Student: How does the starting nanobody sit on its target, a glutaredoxin from an unclassified Caudoviricetes virus?

Target: MIKTFYTVYTTSAFECPYCKIALDLLRVYGVDFIVKDINIDAGAREEFLAAGHTKVPQCYREDVLIGGSDKLKEHLRMTLVGAQNEAEIERKTKF

Starting nanobody: QVQLQESGGGLVQPGGSLRLSCAASGTIIRYSSMGWYRQAPGKERELVASISNRGRTNYAESVEGRFTISRDNVKNTLYLQMNSLKPEDTAMYYCRDDYYNSWGQGTQVTVSS

Backbone model:
Amino acid sequence: MIKTFYTVYTTSAFECPYCKIALDLLRVYGVDFIVKDINIDAGAREEFLAAGHTKVPQCYREDVLIGGSDKLKEHLRMTLVGAQNEAEIERKTKF
Amino acid sequence: QVQLQESGGGLVQPGGSLRLSCAASGTIIRYSSMGWYRQAPGKERELVASISNRGRTNYAESVEGRFTISRDNVKNTLYLQMNSLKPEDTAMYYCRDDYYNSWGQGTQVTVSS
Repeated sequence: MIKTFYTVYTTSAFECPYCKIALDLLRVYGVDFIVKDINIDAGAREEFLAAGHTKVPQCYREDVLIGGSDKLKEHLRMTLVGAQNEAEIERKTKF
Repeated sequence: QVQLQESGGGLVQPGGSLRLSCAASGTIIRYSSMGWYRQAPGKERELVASISNRGRTNYAESVEGRFTISRDNVKNTLYLQMNSLKPEDTAMYYCRDDYYNSWGQGTQVTVSS
């Protein structure tokens, strides 16, 4: 079994609809994720800026950049279509 | 609405231990990424520990090996066990539900000889 985790850089400094979409996707697909809020976590902000990012959300699978919410949606659909997404993990998508 | 209530802070001598609790309502924390943050006077709030929706933990380098984040999904409560406390750990500690972007009001931890 491959253990894959996701990290999402978000902000609480303003309403961020695409951040919410990214979080909803991660929650619905039931993947392992953490959230790093660049407004309230100085370490997360330093990471975000050092990576050259200027917009939220920025989504990662482990240490590999996926991109924003649209890229995350495509990534999750393409990655979790198989048996993990259909038969055994239907519980993960019903939330 | 989501409500988070921290407790368990206090005054402790260096080397001591405290366990913080964060009771949650209006959210089911097992489906969220949760975290403990702290803010010392004159400093920015910083992440101390996080726990993913599946229980994967992550710690700030300054607390790794000394602090342990956990949760009790039956009680819907997040914990932070703090051991080997140092004066530099003195701060207001906050619980956060990352999915709802919700915060508790904080609990003060003071480590002083």

Tutor: Numbering each chain sequentially, the binder's CDR1 Ser33 and CDR2 Asn53 hydrogen-bond to the backbone of the target strand spanning Phe33 to Asp37. In CDR2, Ser52 and Arg56 engage target Asp32. In CDR3, Arg96 pairs with target Asp37, and Tyr99 lies against a helix. Framework Tyr37 and Trp103 cover target Ile40. All structures and binding effects here are computed, not measured.

Student: Does a mutant with Ile29Trp and Ser32Gly in CDR1 bind less or more avidly than this reference?

Tutor: Less avidly, by prediction. Binder Ile29 has no stable contact and Ser32 grazes target Arg27. The mutant has no reliable pose to explain the loss.

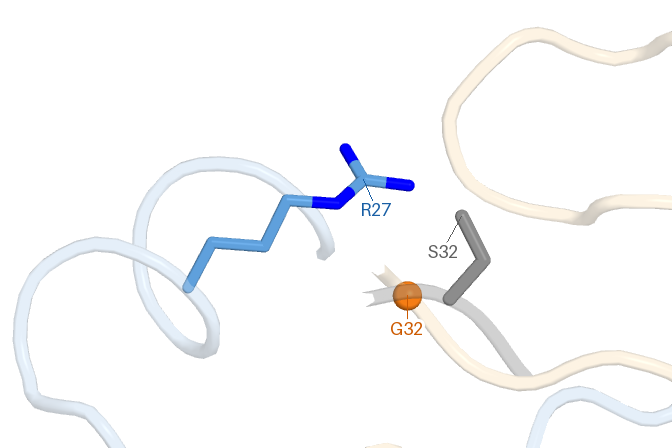
Ser32Gly near target Arg27, with the old side chain gray, the new orange and target residues blue. Only one of the repeated predictions is pictured each time, with dashes for its possible hydrogen bonds; the text goes by what most predictions agree on, which may be fewer bonds.

Student: Does Ser32Gly alone enhance binding?

Tutor: No, predicted binding falls, and the pose is again uncertain. Glycine gives up the light touch on target Arg27 and may loosen CDR1.

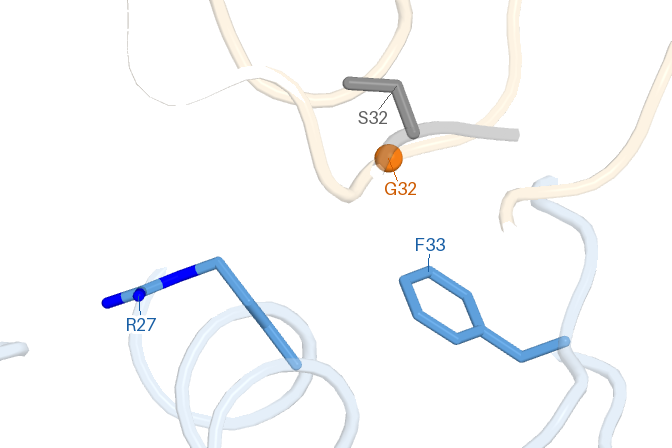
Ser32Gly near target Arg27 and Phe33.

Student: Should I prioritize Ile29Trp alone?

Tutor: There is no particular reason to; predicted binding is about unchanged. Isoleucine has no contact to lose, though the tryptophan mutant's placement is doubtful.

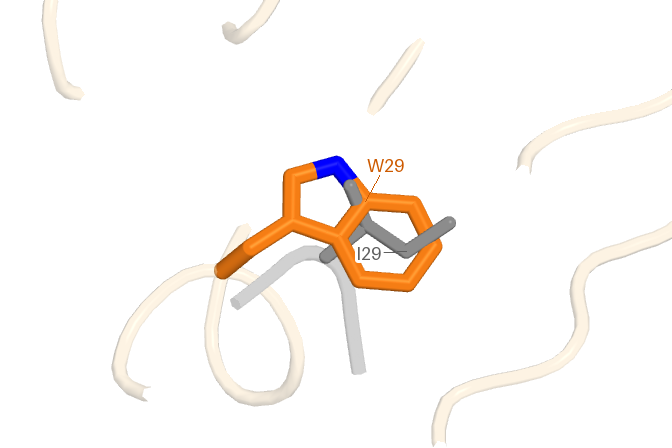
Ile29Trp, with no target residue close enough to draw.

Student: Is Ser52Asp in CDR2 a weaker or stronger binder?

Tutor: Weaker, as modelled, with no dependable pose. Serine hydrogen-bonds to target Asp32, whereas aspartate would probably repel it.

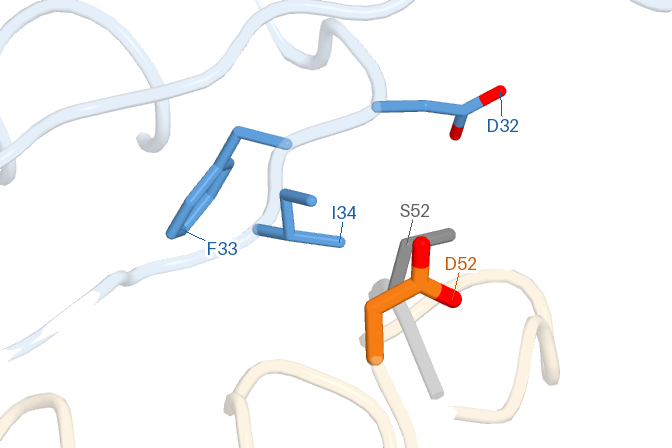
Ser52Asp near target Asp32, Phe33 and Ile34.

Student: Do Tyr31Met and Tyr99Val together enhance binding?

Tutor: Yes, predicted binding improves, making this the reference. Met31, like tyrosine, only brushes target Arg27 and Phe33. Tyr99 lies on target Lys20, Leu23, Asp24 and Arg27, hydrogen-bonding to Asp24; valine instead meets Arg27 and Phe33. A compact hydrophobic group may suit that ring, but neither edit can be credited alone.

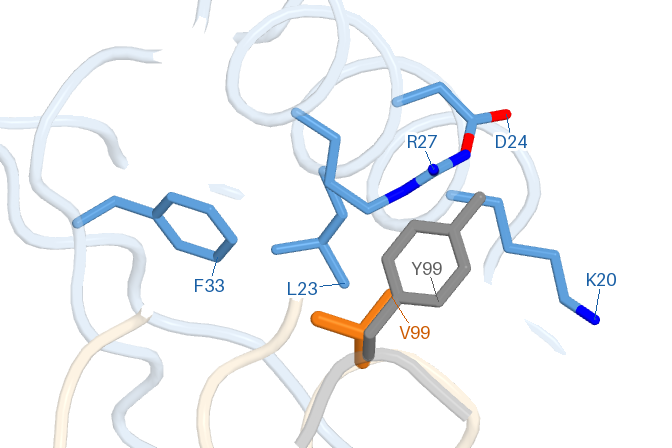
Tyr99Val near target Lys20, Leu23, Asp24, Arg27 and Phe33.

Student: Should I prioritize Ser33Leu?

Tutor: No, predicted binding drops sharply. Serine rests against target Val35. Leucine may crowd the strand, though no trustworthy pose shows this.

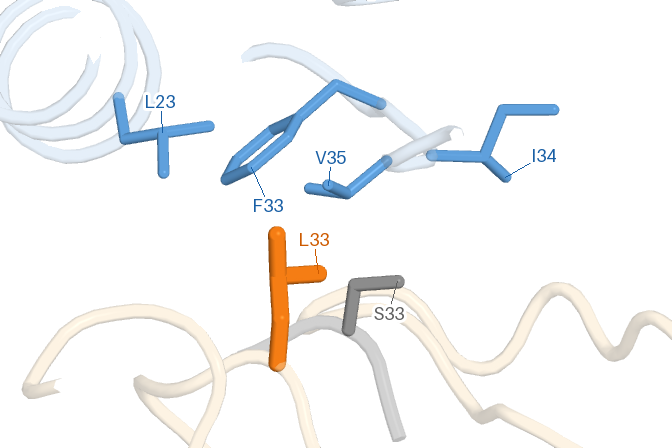
Ser33Leu near target Leu23, Phe33, Ile34 and Val35.

Student: On this reference, does Ile29Trp bind less or more avidly?

Tutor: More avidly, by prediction, so it is carried forward. Neither side chain holds a steady contact, but binder Met31 now packs against target Arg27. The effect may be indirect, through CDR1's shape, and seems to depend on the surrounding sequence.

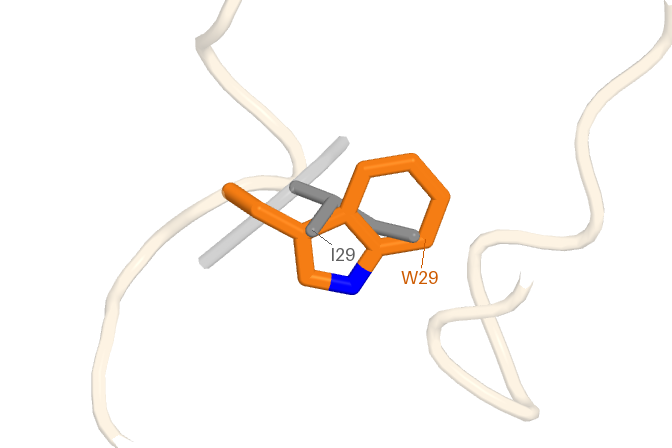
Ile29Trp, with no target residue within drawing range.

Student: Does Val99Ala enhance binding?

Tutor: No, computed binding declines. In this reference valine touches target Leu23 and Phe33; alanine reaches only Phe33 and probably underfills the space. Binder Met31 and Asn53 also lose packing, despite new contacts from Arg54 and Tyr100.

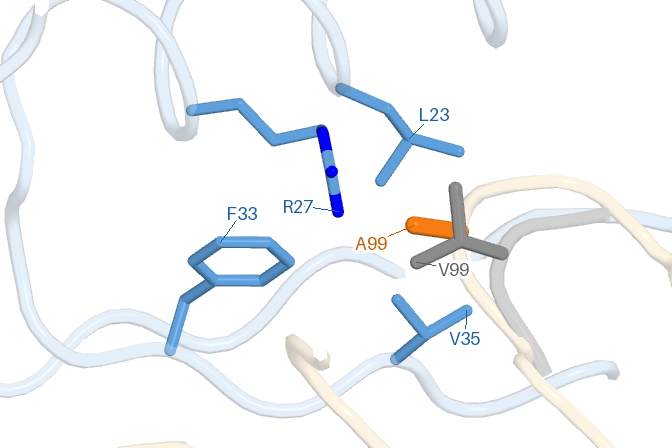
Val99Ala near target Leu23, Arg27, Phe33 and Val35.

Student: Is Arg54Gly in CDR2 worth prioritizing?

Tutor: Yes, predicted binding rises greatly, giving a new reference. Arginine hydrogen-bonds to the target's Gly30 backbone and leans on Asp32; glycine bonds to Asp32 through its own backbone. Binder Arg56 gains a salt bridge to target Glu62, and Leu47 a backbone bond to target Ile40, while Met31 and Asn53 lose contacts. Glycine's flexibility may let the loop settle better.

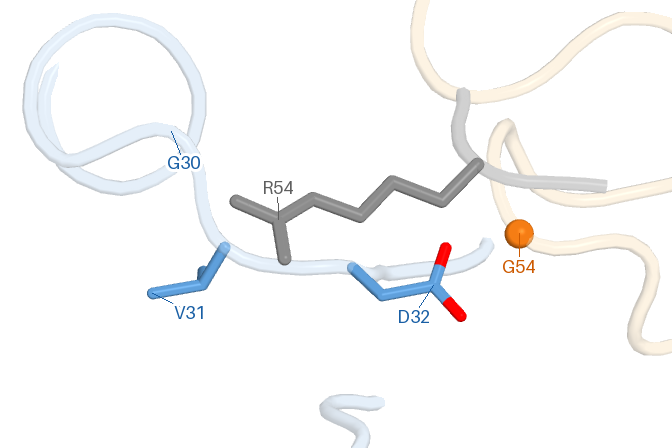
Arg54Gly near target Gly30, Val31 and Asp32.

Student: Does Arg96His bind less or more avidly?

Tutor: Much less avidly, in the prediction. The salt bridge to target Asp37 gives way to packing on Ile40, and binder Leu47 loses its backbone bond. Histidine, shorter and mostly neutral, seems a poor partner for that acid.

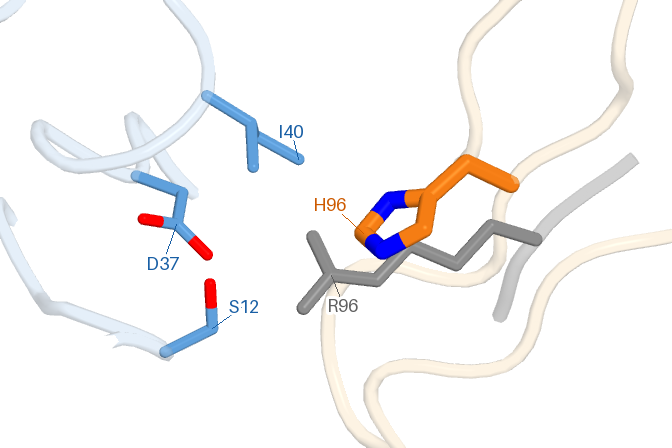
Arg96His near target Ser12, Asp37 and Ile40.

Student: Does Ser33Asp enhance binding?

Tutor: No, modelled binding is far weaker, with no credible pose. Serine contacts target Ile34 and Val35 and hydrogen-bonds to Val35's backbone. Burying a charge there is probably costly.

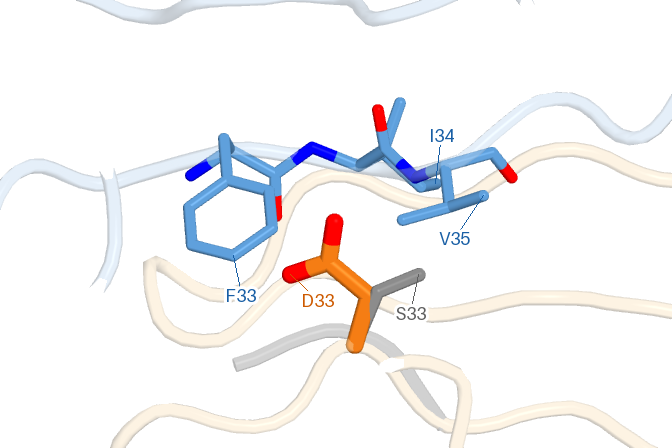
Ser33Asp, laid onto the earlier design's pose, near target Phe33, Ile34 and Val35.

Student: Should I prioritize Ser32Leu?

Tutor: Yes, expected binding rises, and it becomes the reference. Serine now touches target Phe33; leucine spans both Phe33 and Arg27, and binder Ser33 also gains contact with Phe33. Added hydrophobic surface plausibly helps, consistent with glycine's earlier loss.

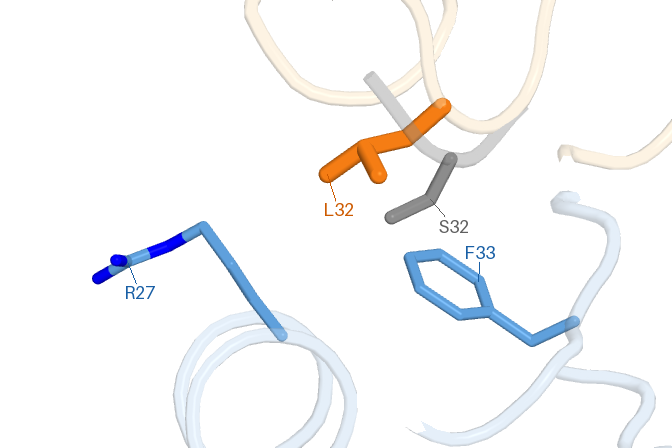
Ser32Leu near target Arg27 and Phe33.

Student: Does reverting with Gly54Arg make binding less or more avid?

Tutor: Less avid, as computed. Arginine keeps the backbone bond to target Asp32, packs against it and bonds to Gly30's backbone. Those extra contacts don't explain a loss; perhaps the loop prefers glycine's backbone freedom.

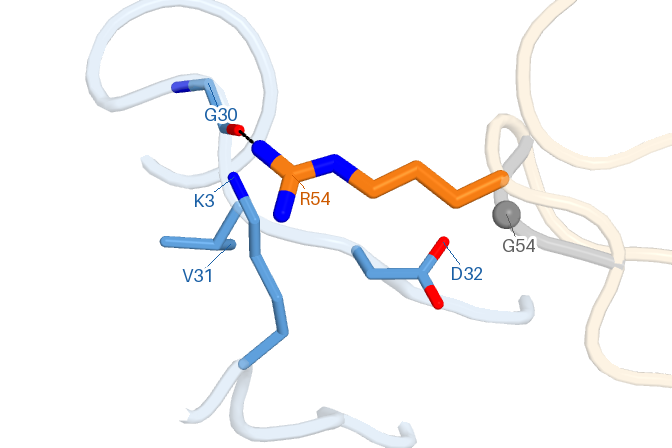
Gly54Arg near target Lys3, Gly30, Val31 and Asp32.

Student: Do Ser33Gln and Asp98Ser together enhance binding?

Tutor: No, predicted binding falls steeply. Both positions keep their contacts, including those with target Val35, but binder Ser50 and Ser52 lose packing and Arg56 loses its bridge to target Glu62. Glutamine's bulk may shift CDR2, but the edits can't be separated.

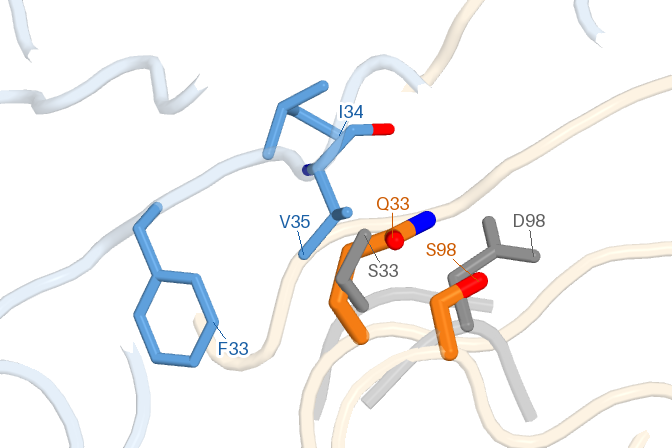
Ser33Gln and Asp98Ser near target Phe33, Ile34 and Val35.

Student: Should I prioritize Ser52Trp with Val99Ile?

Tutor: No, expected binding is far lower and the pose unresolved. Both original residues touch target Phe33, and Ser52 hydrogen-bonds to Asp32. Tryptophan may not fit there, though either edit could be responsible.

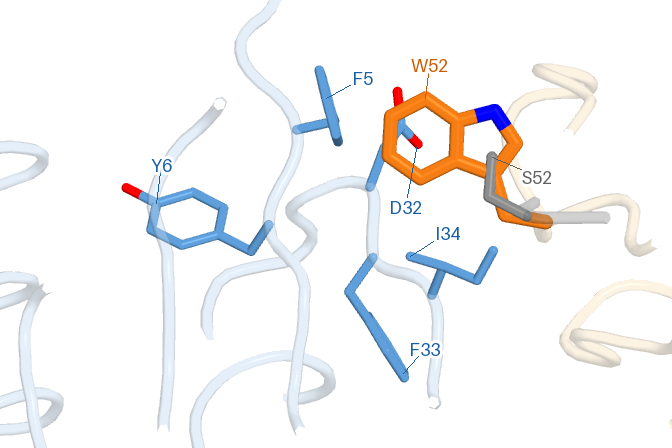
Ser52Trp near target Phe5, Tyr6, Asp32, Phe33 and Ile34.

Student: Does Arg56Val bind less or more avidly?

Tutor: Much less avidly, by prediction. Valine still meets target Phe5 but cannot pair with Glu62, suggesting the charge matters. Binder Ser33 also loses contact with target Phe33.

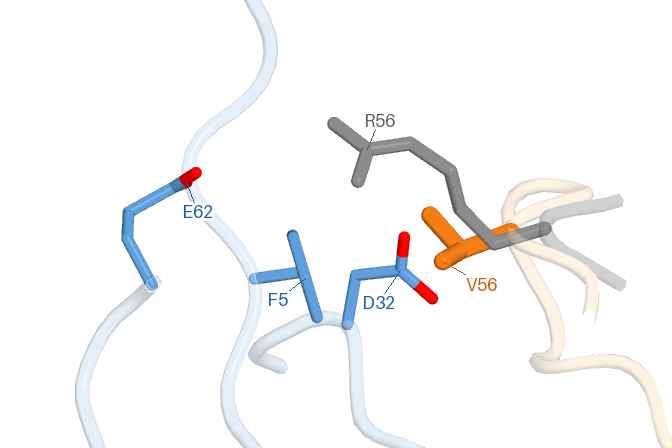
Arg56Val near target Phe5, Asp32 and Glu62.

Student: Which design is best overall?

Tutor: The one carrying Ile29Trp, Tyr31Met, Ser32Leu, Arg54Gly and Tyr99Val. It is predicted to bind far better than the start, with a confidently modelled interface.

Its sequence: QVQLQESGGGLVQPGGSLRLSCAASGTIWRMLSMGWYRQAPGKERELVASISNGGRTNYAESVEGRFTISRDNVKNTLYLQMNSLKPEDTAMYYCRDDVYNSWGQGTQVTVSS

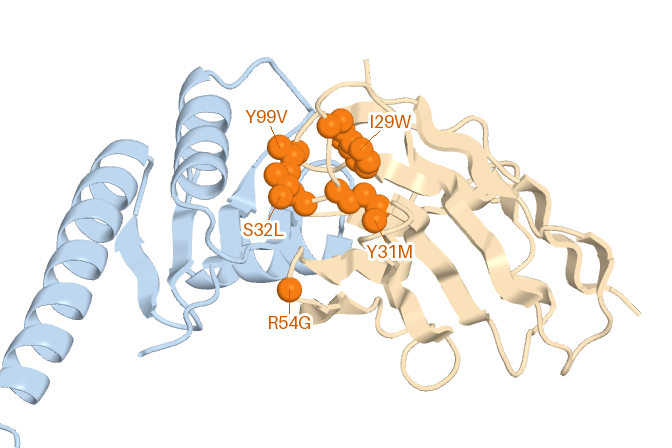
The whole final complex, target pale blue and binder pale orange, with side chains that differ from the start as orange spheres.

Student: What does this target want from a binder?

Tutor: The predictions favor small residues along its strand and adjoining loop: binder Ser33 bonding to target Val35's backbone, and Ser52 and Gly54 bonding to target Asp32. They favor arginines at binder 56 and 96, facing target Glu62 and Asp37, and aliphatic Leu32 and Val99 against target Phe33. Framework Tyr37, Arg45 and Trp103 cover target Ile40, while Trp29 seems to help indirectly. They disfavor bulk or negative charge at binder 33, aspartate at 52, arginine at 54, trimming 32 or 99, and giving up either salt bridge.